The target is a putative NAD(P)H-dependent, FMN-containing oxidoreductase, YwqN, from Eubacteriales; the chain considered here may be one domain of the full protein. Everything below, the structures as well as the rankings, comes from computational prediction, and no assay stands behind any of it.

Target sequence: MKALLLNGSPREGNTYAALAALKKGFANIENLTIKEIAANDVFVSPCLACEVCHDSGECVFDDDTNDIMDAVVGADVIVFATPVYWWGITAQLKLIIDKFYSRSSQLMECKKQVGIIVVGQMPVEDTQYEIIRKQFECISDYLGWDIAFCNTYSAYDARDLENNADAINEIEGLWNLIK

The site lies along one face of the target and is built mostly from loops. Asp41, Val42 and Phe43 lead into a stretch containing Ser45, Pro46, Leu48, Ala49 and Cys50. A helix contributes Val52, Asp55 and Ser56, a second loop runs from Glu58 through Cys59, Val60, Phe61, Asp62 and Asp63, and Asp64 opens the next helix. The surface is therefore mixed, with greasy patches around Phe43, Val60 and Phe61 set among several negatively charged side chains.

The binder is a helical minibinder of 68 residues.

Starting design: SLRGLSRAERVERALEEASRWFEQNVEAYAAHRMRKAGLDPERDPEGLAREIEEVRESRRRAAERILQ

Folding the sequences together gives this model.
């Protein structure tokens, strides 16, 4: 089983702490390999809507796009982890998601499990989290992927999540939701 | 809309646009590749220049594959 962790955070902090806890829990899954891609550590050019990928099978940009898309296609489980930026995911994560277009037929043919972890400064009842959840629900419904978990966490300072034992314990247990 | 262009003409136009975007960012991408390999582009300007040329060549080869 291959898990791909897409880290949308532009900097170390609460999202990185969430993924560290998730990886610790995922170590309980037998025969699981984990790859983490930090969206801020890759070079992905914006999609130009040129549609060349539908003829060639690869994005026209000779950057990190095609290697990342190979990892996305090959994953059985994809976890999106992101802070909240202006009621949405980060621009860095969105650049990667836009490139799903380059492999859309392949992505629709493979059933995948999806996890979503969102960390924001507002209380967990805030509309910003519902907006992000809906976006991932739409993407997953379109591709035929199953959402195994979608968890939101309120954290203000950079170390707030790692110091929240209840949240960390919850994230460490999310491996139980992966089939 | 790209009405009046053949499929091949649309692909060539897309490659030209991608090439212009790429060239505007070639140094940043080359530096990124060096850092991923554990190198420091700010301390190795000759290494950065070599990496830039390698990235340009890789892009030309990729474009040639798409046009074939």
């Amino acid at each position: 089983m291959k898990a791909l962790l897409l880290n949308g955070s532009p900097r170390e902090g609460n999202t990185y702490a969430a993924l560290a806890a998730l990886k610790k829990g995922f170590a309980n899954i037998e025969n699981l390999t984990i790859k983490e891609i930090a969206a801020n550590d890759v070079f992905v050019s914006p999609c130009l809507a040129c549609e060349v990928c539908h003829d060639s099978g690869e994005c026209v940009f000779d950057d990190d796009t095609n290697d990342i898309m190979d990892a996305v296609v090959g994953a059985d489980v994809i976890v999106f982890a992101t802070p909240v930026y202006w009621w949405g995911i980060t621009a860095q994560l969105k650049l990667i998601i836009d490139k799903f277009y380059s492999r859309s037929s392949q992505l629709m043919e493979c059933k995948k499990q999806v996890g979503i972890i969102v960390v924001g400064q507002m209380p967990v009842e805030d509309t910003q989290y519902e907006i992000i959840r809906k976006q991932f629900e739409c993407i997953s419904d379109y591709l035929g992927w199953d959402i195994a978990f979608c968890n939101t966490y309120s954290a203000y300072d950079a170390r707030d999540l790692e110091n929240n034992a209840d949240a960390i314990n919850e994230i460490e247990g999310l491996w139980n939701l992966i089939k | 809309s790209l009405r009046g262009l053949s499929r091949a003409e649309r692909v060539e136009r897309a490659l030209e646009e991608a090439s212009r975007w790429f060239e505007q960012n070639v140094e940043a991408y080359a530096a990124h590749r060096m850092r991923k390999a554990g190198l420091d582009p700010e301390r190795d300007p000759e290494g950065l220049a070599r990496e830039i040329e390698e990235v340009r060549e890789s892009r030309r080869r990729a474009a040639e594959r798409i046009l074939q």

Its first helix supplies most of the modelled interface. Arg7 forms a salt bridge with target Asp55, Ala14 rests on Cys50, and Leu15 and Ala18 cover Val60. Further along, Trp21 lies against Pro46 and Phe61, while Ala28, Tyr29 and His32 gather around Phe43. The second helix adds Ser58, Arg59 and Ala62 near Asp62, and Ile66 against Val60. This design is the first template; each candidate is compared with the template of its moment and replaces it only if it ranks higher.

The first candidate carries isoleucine in place of Leu15, in the middle of the first helix. Predicted affinity is essentially unchanged, and the template stays. Leu15 sits against target Val60, whereas Ile15 makes only marginal contact with Val60 and Val52. The two side chains are equally nonpolar and similar in size, which probably explains why the exchange matters so little.

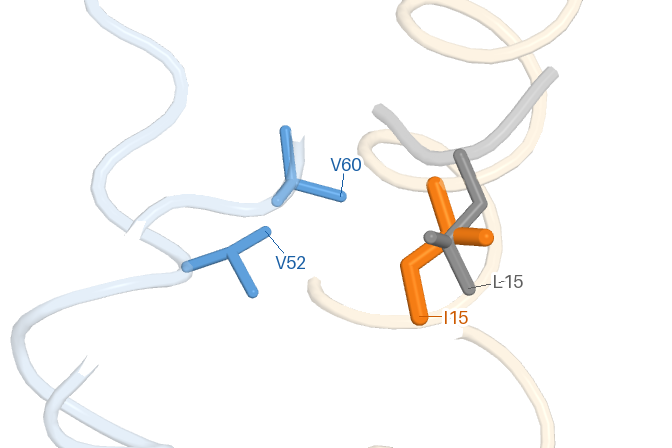
Isoleucine in place of Leu15, with the old side chain in gray, the new one in orange and target residues Val52 and Val60 in blue. In every panel, a dashed line is a polar contact in that particular model; the discussion ignores those that don't recur across predictions.

The next candidate places valine in place of Ile66, near the end of the second helix. It ranks level with the template, which is again retained. Ile66 lies on target Val60; the shorter Val66 gives up that contact and only grazes Val52. Both residues are aliphatic, and the loss of a little bulk at this edge appears to be tolerated.

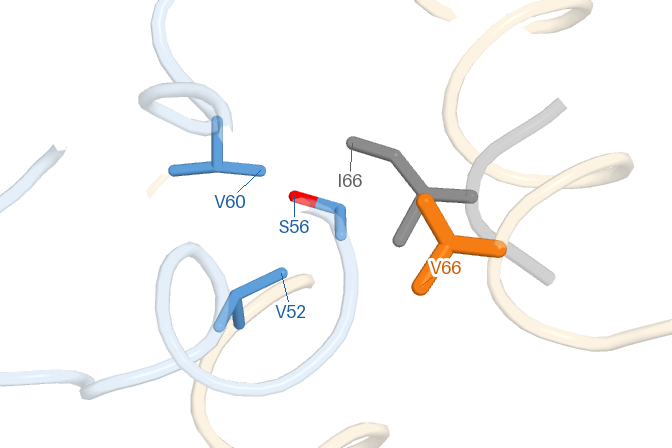
Valine in place of Ile66, shown with target residues Val52, Ser56 and Val60.

Leucine in place of Phe22, on the first helix, is the following substitution. Predicted binding is much stronger, and the candidate becomes the template. Phe22 has little to do in the starting design beyond a faint touch on target Asp62. Leu22 settles against Phe61, Asp62 and Asp63, although His32 loses its contact with Val42. A plausible reading is that the smaller aliphatic side chain fits beside Phe61 where the bulky ring does not.

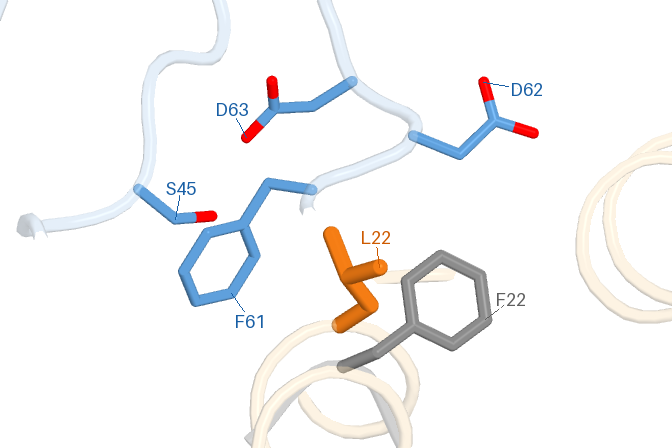
Leucine in place of Phe22, shown with target residues Ser45, Phe61, Asp62 and Asp63.

With Leu22 in place, a candidate tests phenylalanine in place of Tyr29, further along the same helix. It is expected to reduce affinity, so the template is kept. Tyr29 and Phe29 both lie against target Phe43 and Asp63, and the backbone of Arg59 even gains a hydrogen bond to Asp62. The substitution removes only a hydroxyl group, for which no hydrogen bond to the target is modelled. The contacts do not account for the drop.

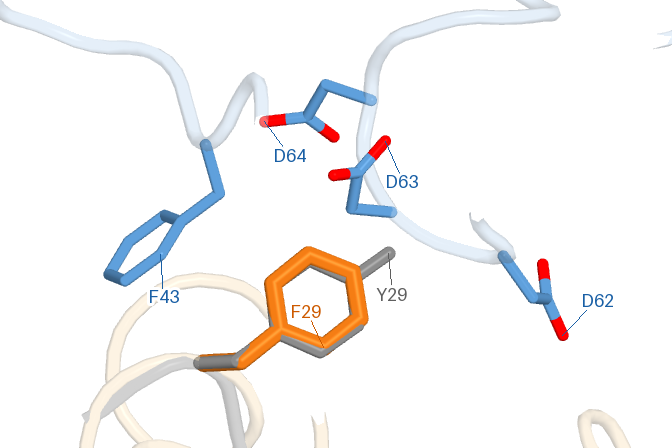
Phenylalanine in place of Tyr29, shown with target residues Phe43, Asp62, Asp63 and Asp64.

Position 22 is then revisited with asparagine in place of Leu22. The candidate ranks lower, and Leu22 remains in the template. Where leucine rests firmly on target Phe61, Asp62 and Asp63, Asn22 merely skims Phe61 and Asp62. Asn25 picks up a contact with Phe43, but this does not make up the difference. The likely reason is polarity, since an amide is a poorer partner than an aliphatic chain for the aromatic face of Phe61.

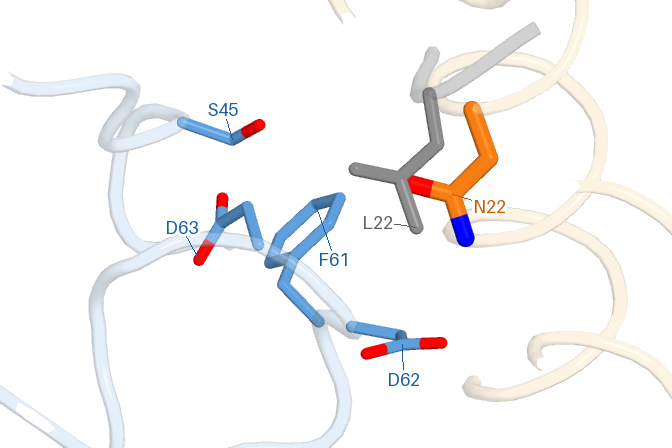
Asparagine in place of Leu22, shown with target residues Ser45, Phe61, Asp62 and Asp63.

A double candidate combines phenylalanine in place of Ala14 with arginine in place of Ser58. Predicted affinity falls sharply, and neither substitution is kept. Phe14 still lies on target Cys50, as Ala14 does, and Arg58 replaces the hydrogen bond from Ser58 to Asp62 with a salt bridge to the same residue. Leu22, however, loses its contact with Asp63. Bulk at position 14 may be to blame, as the charge pairing at 58 looks favorable on paper, but the two changes are not separated here.

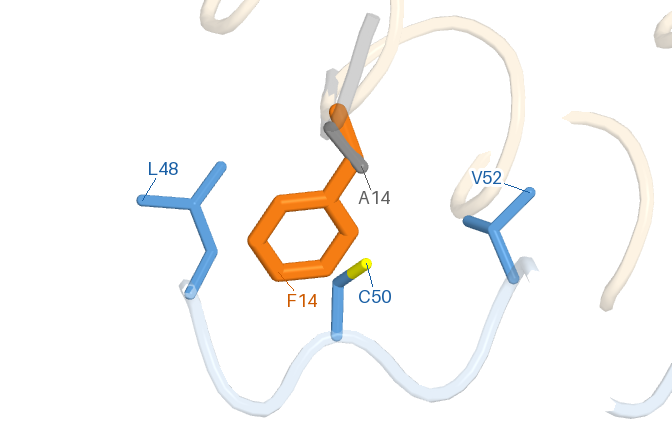
Phenylalanine in place of Ala14, from the candidate that also carries arginine in place of Ser58, shown with target residues Leu48, Cys50 and Val52.

Glycine in place of Ala14 takes the same position in the other direction. The candidate and the template are predicted to bind about equally well, and the template stands. Ala14 rests on target Cys50; Gly14, with no side chain, only brushes Cys50 and Val52. Elsewhere His32 regains Val42, while Leu22 loses Asp63 and Arg65 loses its salt bridge with Glu58. The methyl group of alanine evidently contributes little by itself to the ranking.

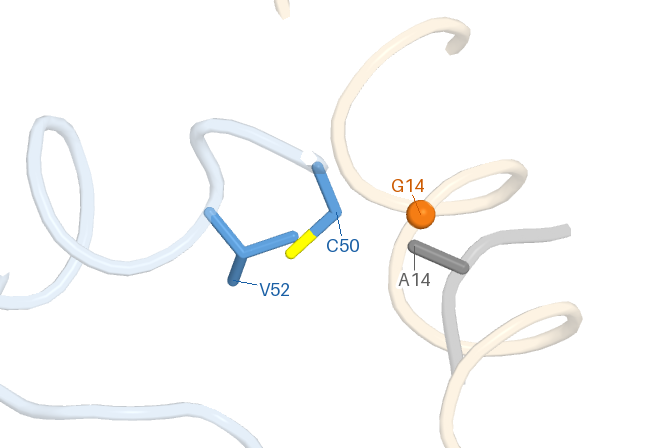
Glycine in place of Ala14, shown with target residues Cys50 and Val52.

The next candidate pairs tyrosine in place of His32 with glycine in place of Arg65. Predicted binding is weaker, and the template is unchanged. Tyr32 keeps the contact with target Phe43 and the hydrogen bond to Asp64, and adds packing against Asp64. Gly65, by contrast, has no steady contact, so the salt bridge between Arg65 and Glu58 disappears; Leu22 also loses Asp63. The missing charge pair is the plainest loss, yet the pairing of substitutions leaves the share of each unresolved.

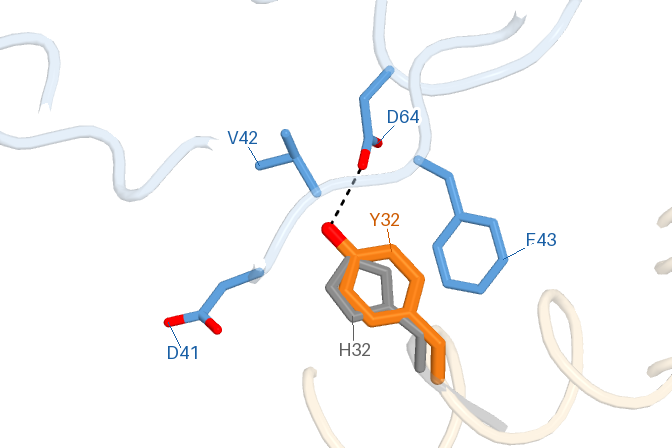
Tyrosine in place of His32, from the candidate that also carries glycine in place of Arg65, shown with target residues Asp41, Val42, Phe43 and Asp64.

Two substitutions come together again: phenylalanine in place of Leu2, in the loop before the first helix, and tyrosine in place of Trp21. This candidate ranks higher and becomes the template, now carrying Phe2, Tyr21 and Leu22. Leu2 has no steady contact with the target, whereas Phe2 lies against Leu48 and Cys50. Tyr21 keeps the packing of Trp21 on Ser45, Pro46 and Phe61 but gives up its hydrogen bond to Ser45. Ile66 also settles on Val60. The new nonpolar contacts of Phe2 are a reasonable source of the gain, though this candidate alone cannot assign it.

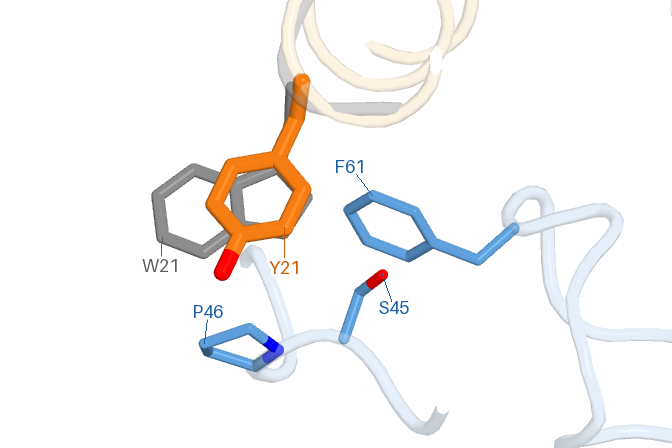
Tyrosine in place of Trp21, from the candidate that also carries phenylalanine in place of Leu2, shown with target residues Ser45, Pro46 and Phe61.

Against this template, isoleucine in place of Ala14 is tried. Predicted affinity is lower, and Ala14 stays. Ile14 actually touches more of the target, reaching Val52 and Val60 as well as Cys50. In exchange, Phe2 loses both Leu48 and Cys50, and Ile66 loses Val60. The larger side chain probably claims its local contacts at the expense of its neighbors.

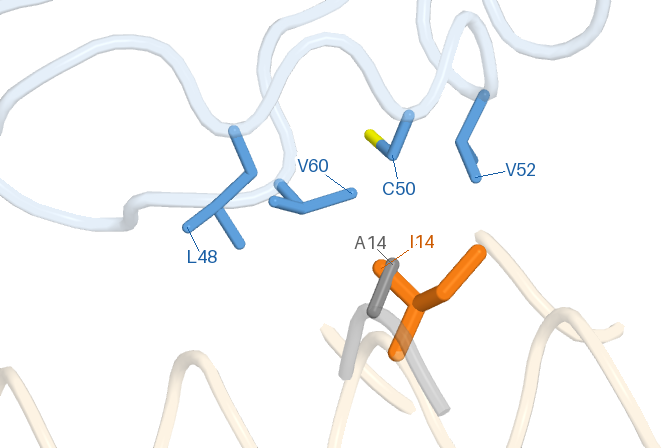
Isoleucine in place of Ala14, shown with target residues Leu48, Cys50, Val52 and Val60.

Position 29 returns with histidine in place of Tyr29. The candidate is expected to reduce affinity and is set aside. His29 lies against target Phe43 and Asp63 just as Tyr29 does, but the side chain of Arg59 loses its hydrogen bond to the backbone of Asp62. That loss may contribute; the direct contacts of residue 29 itself show no reason for the change.

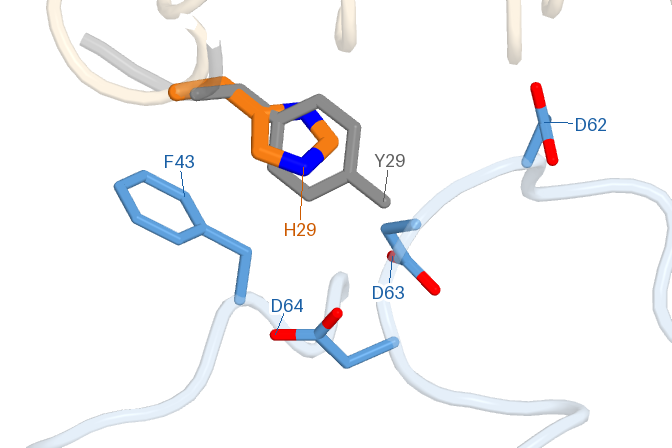
Histidine in place of Tyr29, shown with target residues Phe43, Asp62, Asp63 and Asp64.

On the second helix, tyrosine in place of Arg59 is examined. It ranks below the template, so Arg59 is retained. Tyr59 still packs against target Asp62, and the backbone hydrogen bond at this position survives, but the hydrogen bond from the arginine side chain to the backbone of Asp62 is gone. Asn25 gains Phe43, while Ala28 and His32 lose it and Leu22 loses Asp63. Giving up a positive charge beside an acidic residue is a likely part of the cost.

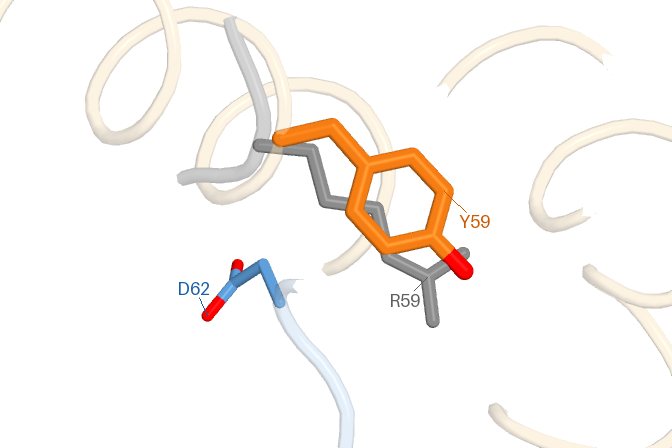
Tyrosine in place of Arg59, shown with target residue Asp62.

Another candidate puts leucine in place of Tyr29. Predicted binding is stronger, and Leu29 joins the template. Leu29 keeps the contact with target Phe43 but leaves Asp63. Around it, Asn25 reaches Phe43, His32 reaches Val42, and the side chain of Arg33 forms a hydrogen bond to the backbone of Asp62; against this, Leu22 loses Asp63, Ala28 loses Phe43, and Arg59 gives up its side-chain hydrogen bond. One inference fits the series at this position: an aliphatic residue can serve Phe43 without pressing an aromatic ring against the charged Asp63, as phenylalanine and histidine both do.

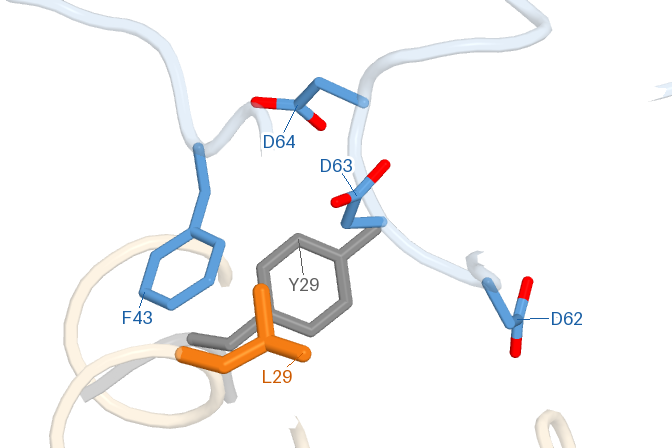
Leucine in place of Tyr29, shown with target residues Phe43, Asp62, Asp63 and Asp64.

Leucine in place of Phe2 then restores the original residue in the loop, with every other substitution left in place. Predicted affinity falls, and Phe2 remains. Leu2 has no steady contact, so the packing on target Leu48 and Cys50 is lost; Arg10 also leaves Cys50, although Glu17 now lies against Leu48. This isolates the value of Phe2 in the current template, and its larger nonpolar side chain is the probable reason.

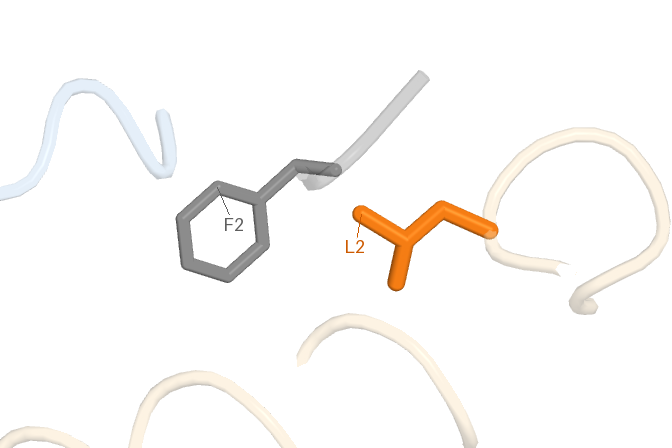
Leucine in place of Phe2, with the old binder laid onto the new pose and no target residue close enough to be drawn.

Asparagine in place of Glu17, on the first helix, follows. The candidate ranks far lower, and the template holds. Both residues make only fleeting contact with target Leu48, so the direct interaction hardly differs. Phe2 loses Leu48 and Arg10 loses Cys50, but these modest shifts do not fully explain so large a fall.

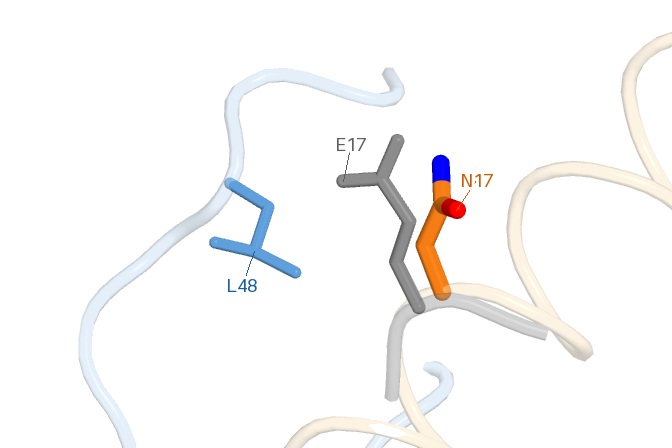
Asparagine in place of Glu17, shown with target residue Leu48.

The next candidate joins isoleucine in place of Ala18 with lysine in place of Arg65. Predicted binding is far weaker, and the model offers no reliable placement of the binder, so new contacts cannot be described. In the template, Ala18 lies against target Val60 and Phe61, and Arg65 forms a salt bridge with Glu58. Lysine preserves the positive charge, which makes added bulk at 18 the more likely problem, but the pair is not resolved.

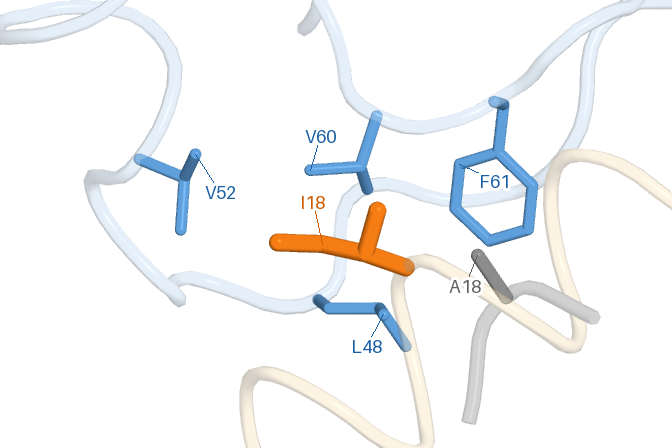
Isoleucine in place of Ala18, from the candidate that also carries lysine in place of Arg65, laid onto the earlier design's pose with target residues Leu48, Val52, Val60 and Phe61.

The last candidate combines phenylalanine in place of Tyr21 with glycine in place of Ile66. It ranks far below the template, and again its predicted pose is too uncertain to interpret. What is at stake is clear from the template: Tyr21 covers target Ser45, Pro46 and Phe61, and Ile66 lies on Glu58 and Val60. Glycine removes a whole nonpolar side chain, a probable cost, while the effect of losing the tyrosine hydroxyl cannot be judged separately.

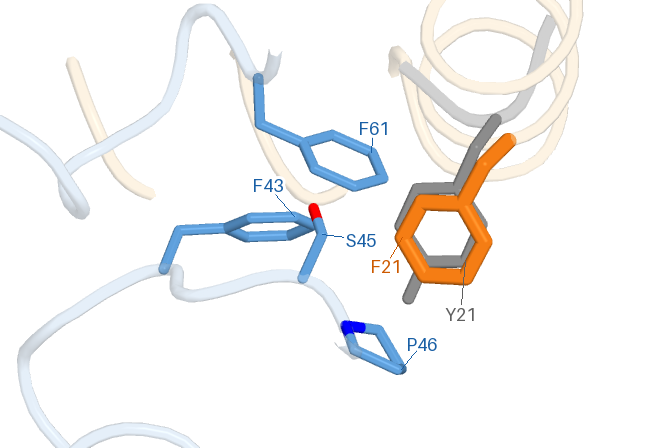
Phenylalanine in place of Tyr21, from the candidate that also carries glycine in place of Ile66, shown with target residues Phe43, Ser45, Pro46 and Phe61.

The best design is thus the template carrying Phe2, Tyr21, Leu22 and Leu29. It ranks far above the starting design, and its interface is predicted with confidence.

Final design: SFRGLSRAERVERALEEASRYLEQNVEALAAHRMRKAGLDPERDPEGLAREIEEVRESRRRAAERILQ

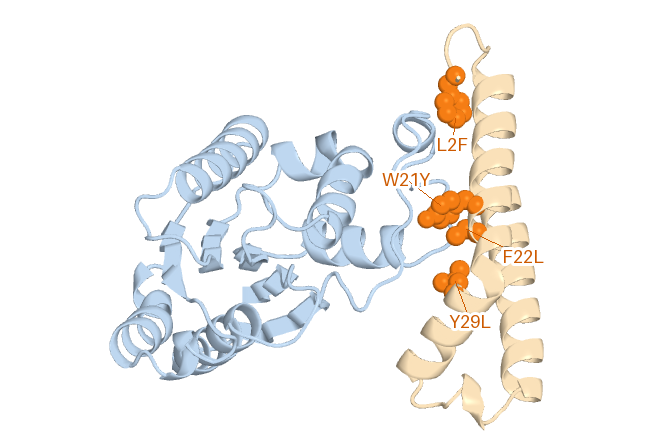
The whole final complex, with the target in pale blue, the binder in pale orange and the side chains that differ from the starting design as orange spheres.

Taken together, the predictions favor a binder whose first helix presents modest nonpolar side chains to the target's greasy patches. Leucine suits position 22, beside Phe61, and position 29, beside Phe43; asparagine at 22 and the aromatic residues tried at 29 rank lower. Phenylalanine suits position 2, where it reaches Leu48 and Cys50. Position 14 calls for a small residue: alanine and glycine rank alike, isoleucine ranks lower, and phenylalanine fares badly in a pair. Alanine at 18 also seems worth keeping, though its only test is a double substitution. Tyrosine at 21 belongs to the best design, but its own contribution is never isolated.

Around the acidic residues, the predictions favor positive charge and hydrogen bonding. Arg59 beside Asp62 is supported by a single substitution; Arg65 opposite Glu58 is plausible but less certain, because its replacements always come in pairs and the Gly14 candidate loses that salt bridge without dropping in rank. Arg7 against Asp55 and Arg33 at the Asp62 backbone fit the same pattern, though neither is tested directly. Glu17 is best left alone, even without a clear explanation. Leucine or isoleucine serves at 15, and isoleucine or valine at 66, at least in the early templates where those exchanges are tried. What to avoid is extra bulk where the first helix runs close to the target, polar replacements beside Phe61, and the assumption that more local contact means stronger predicted binding: Ile14 gains contacts of its own and still ranks lower.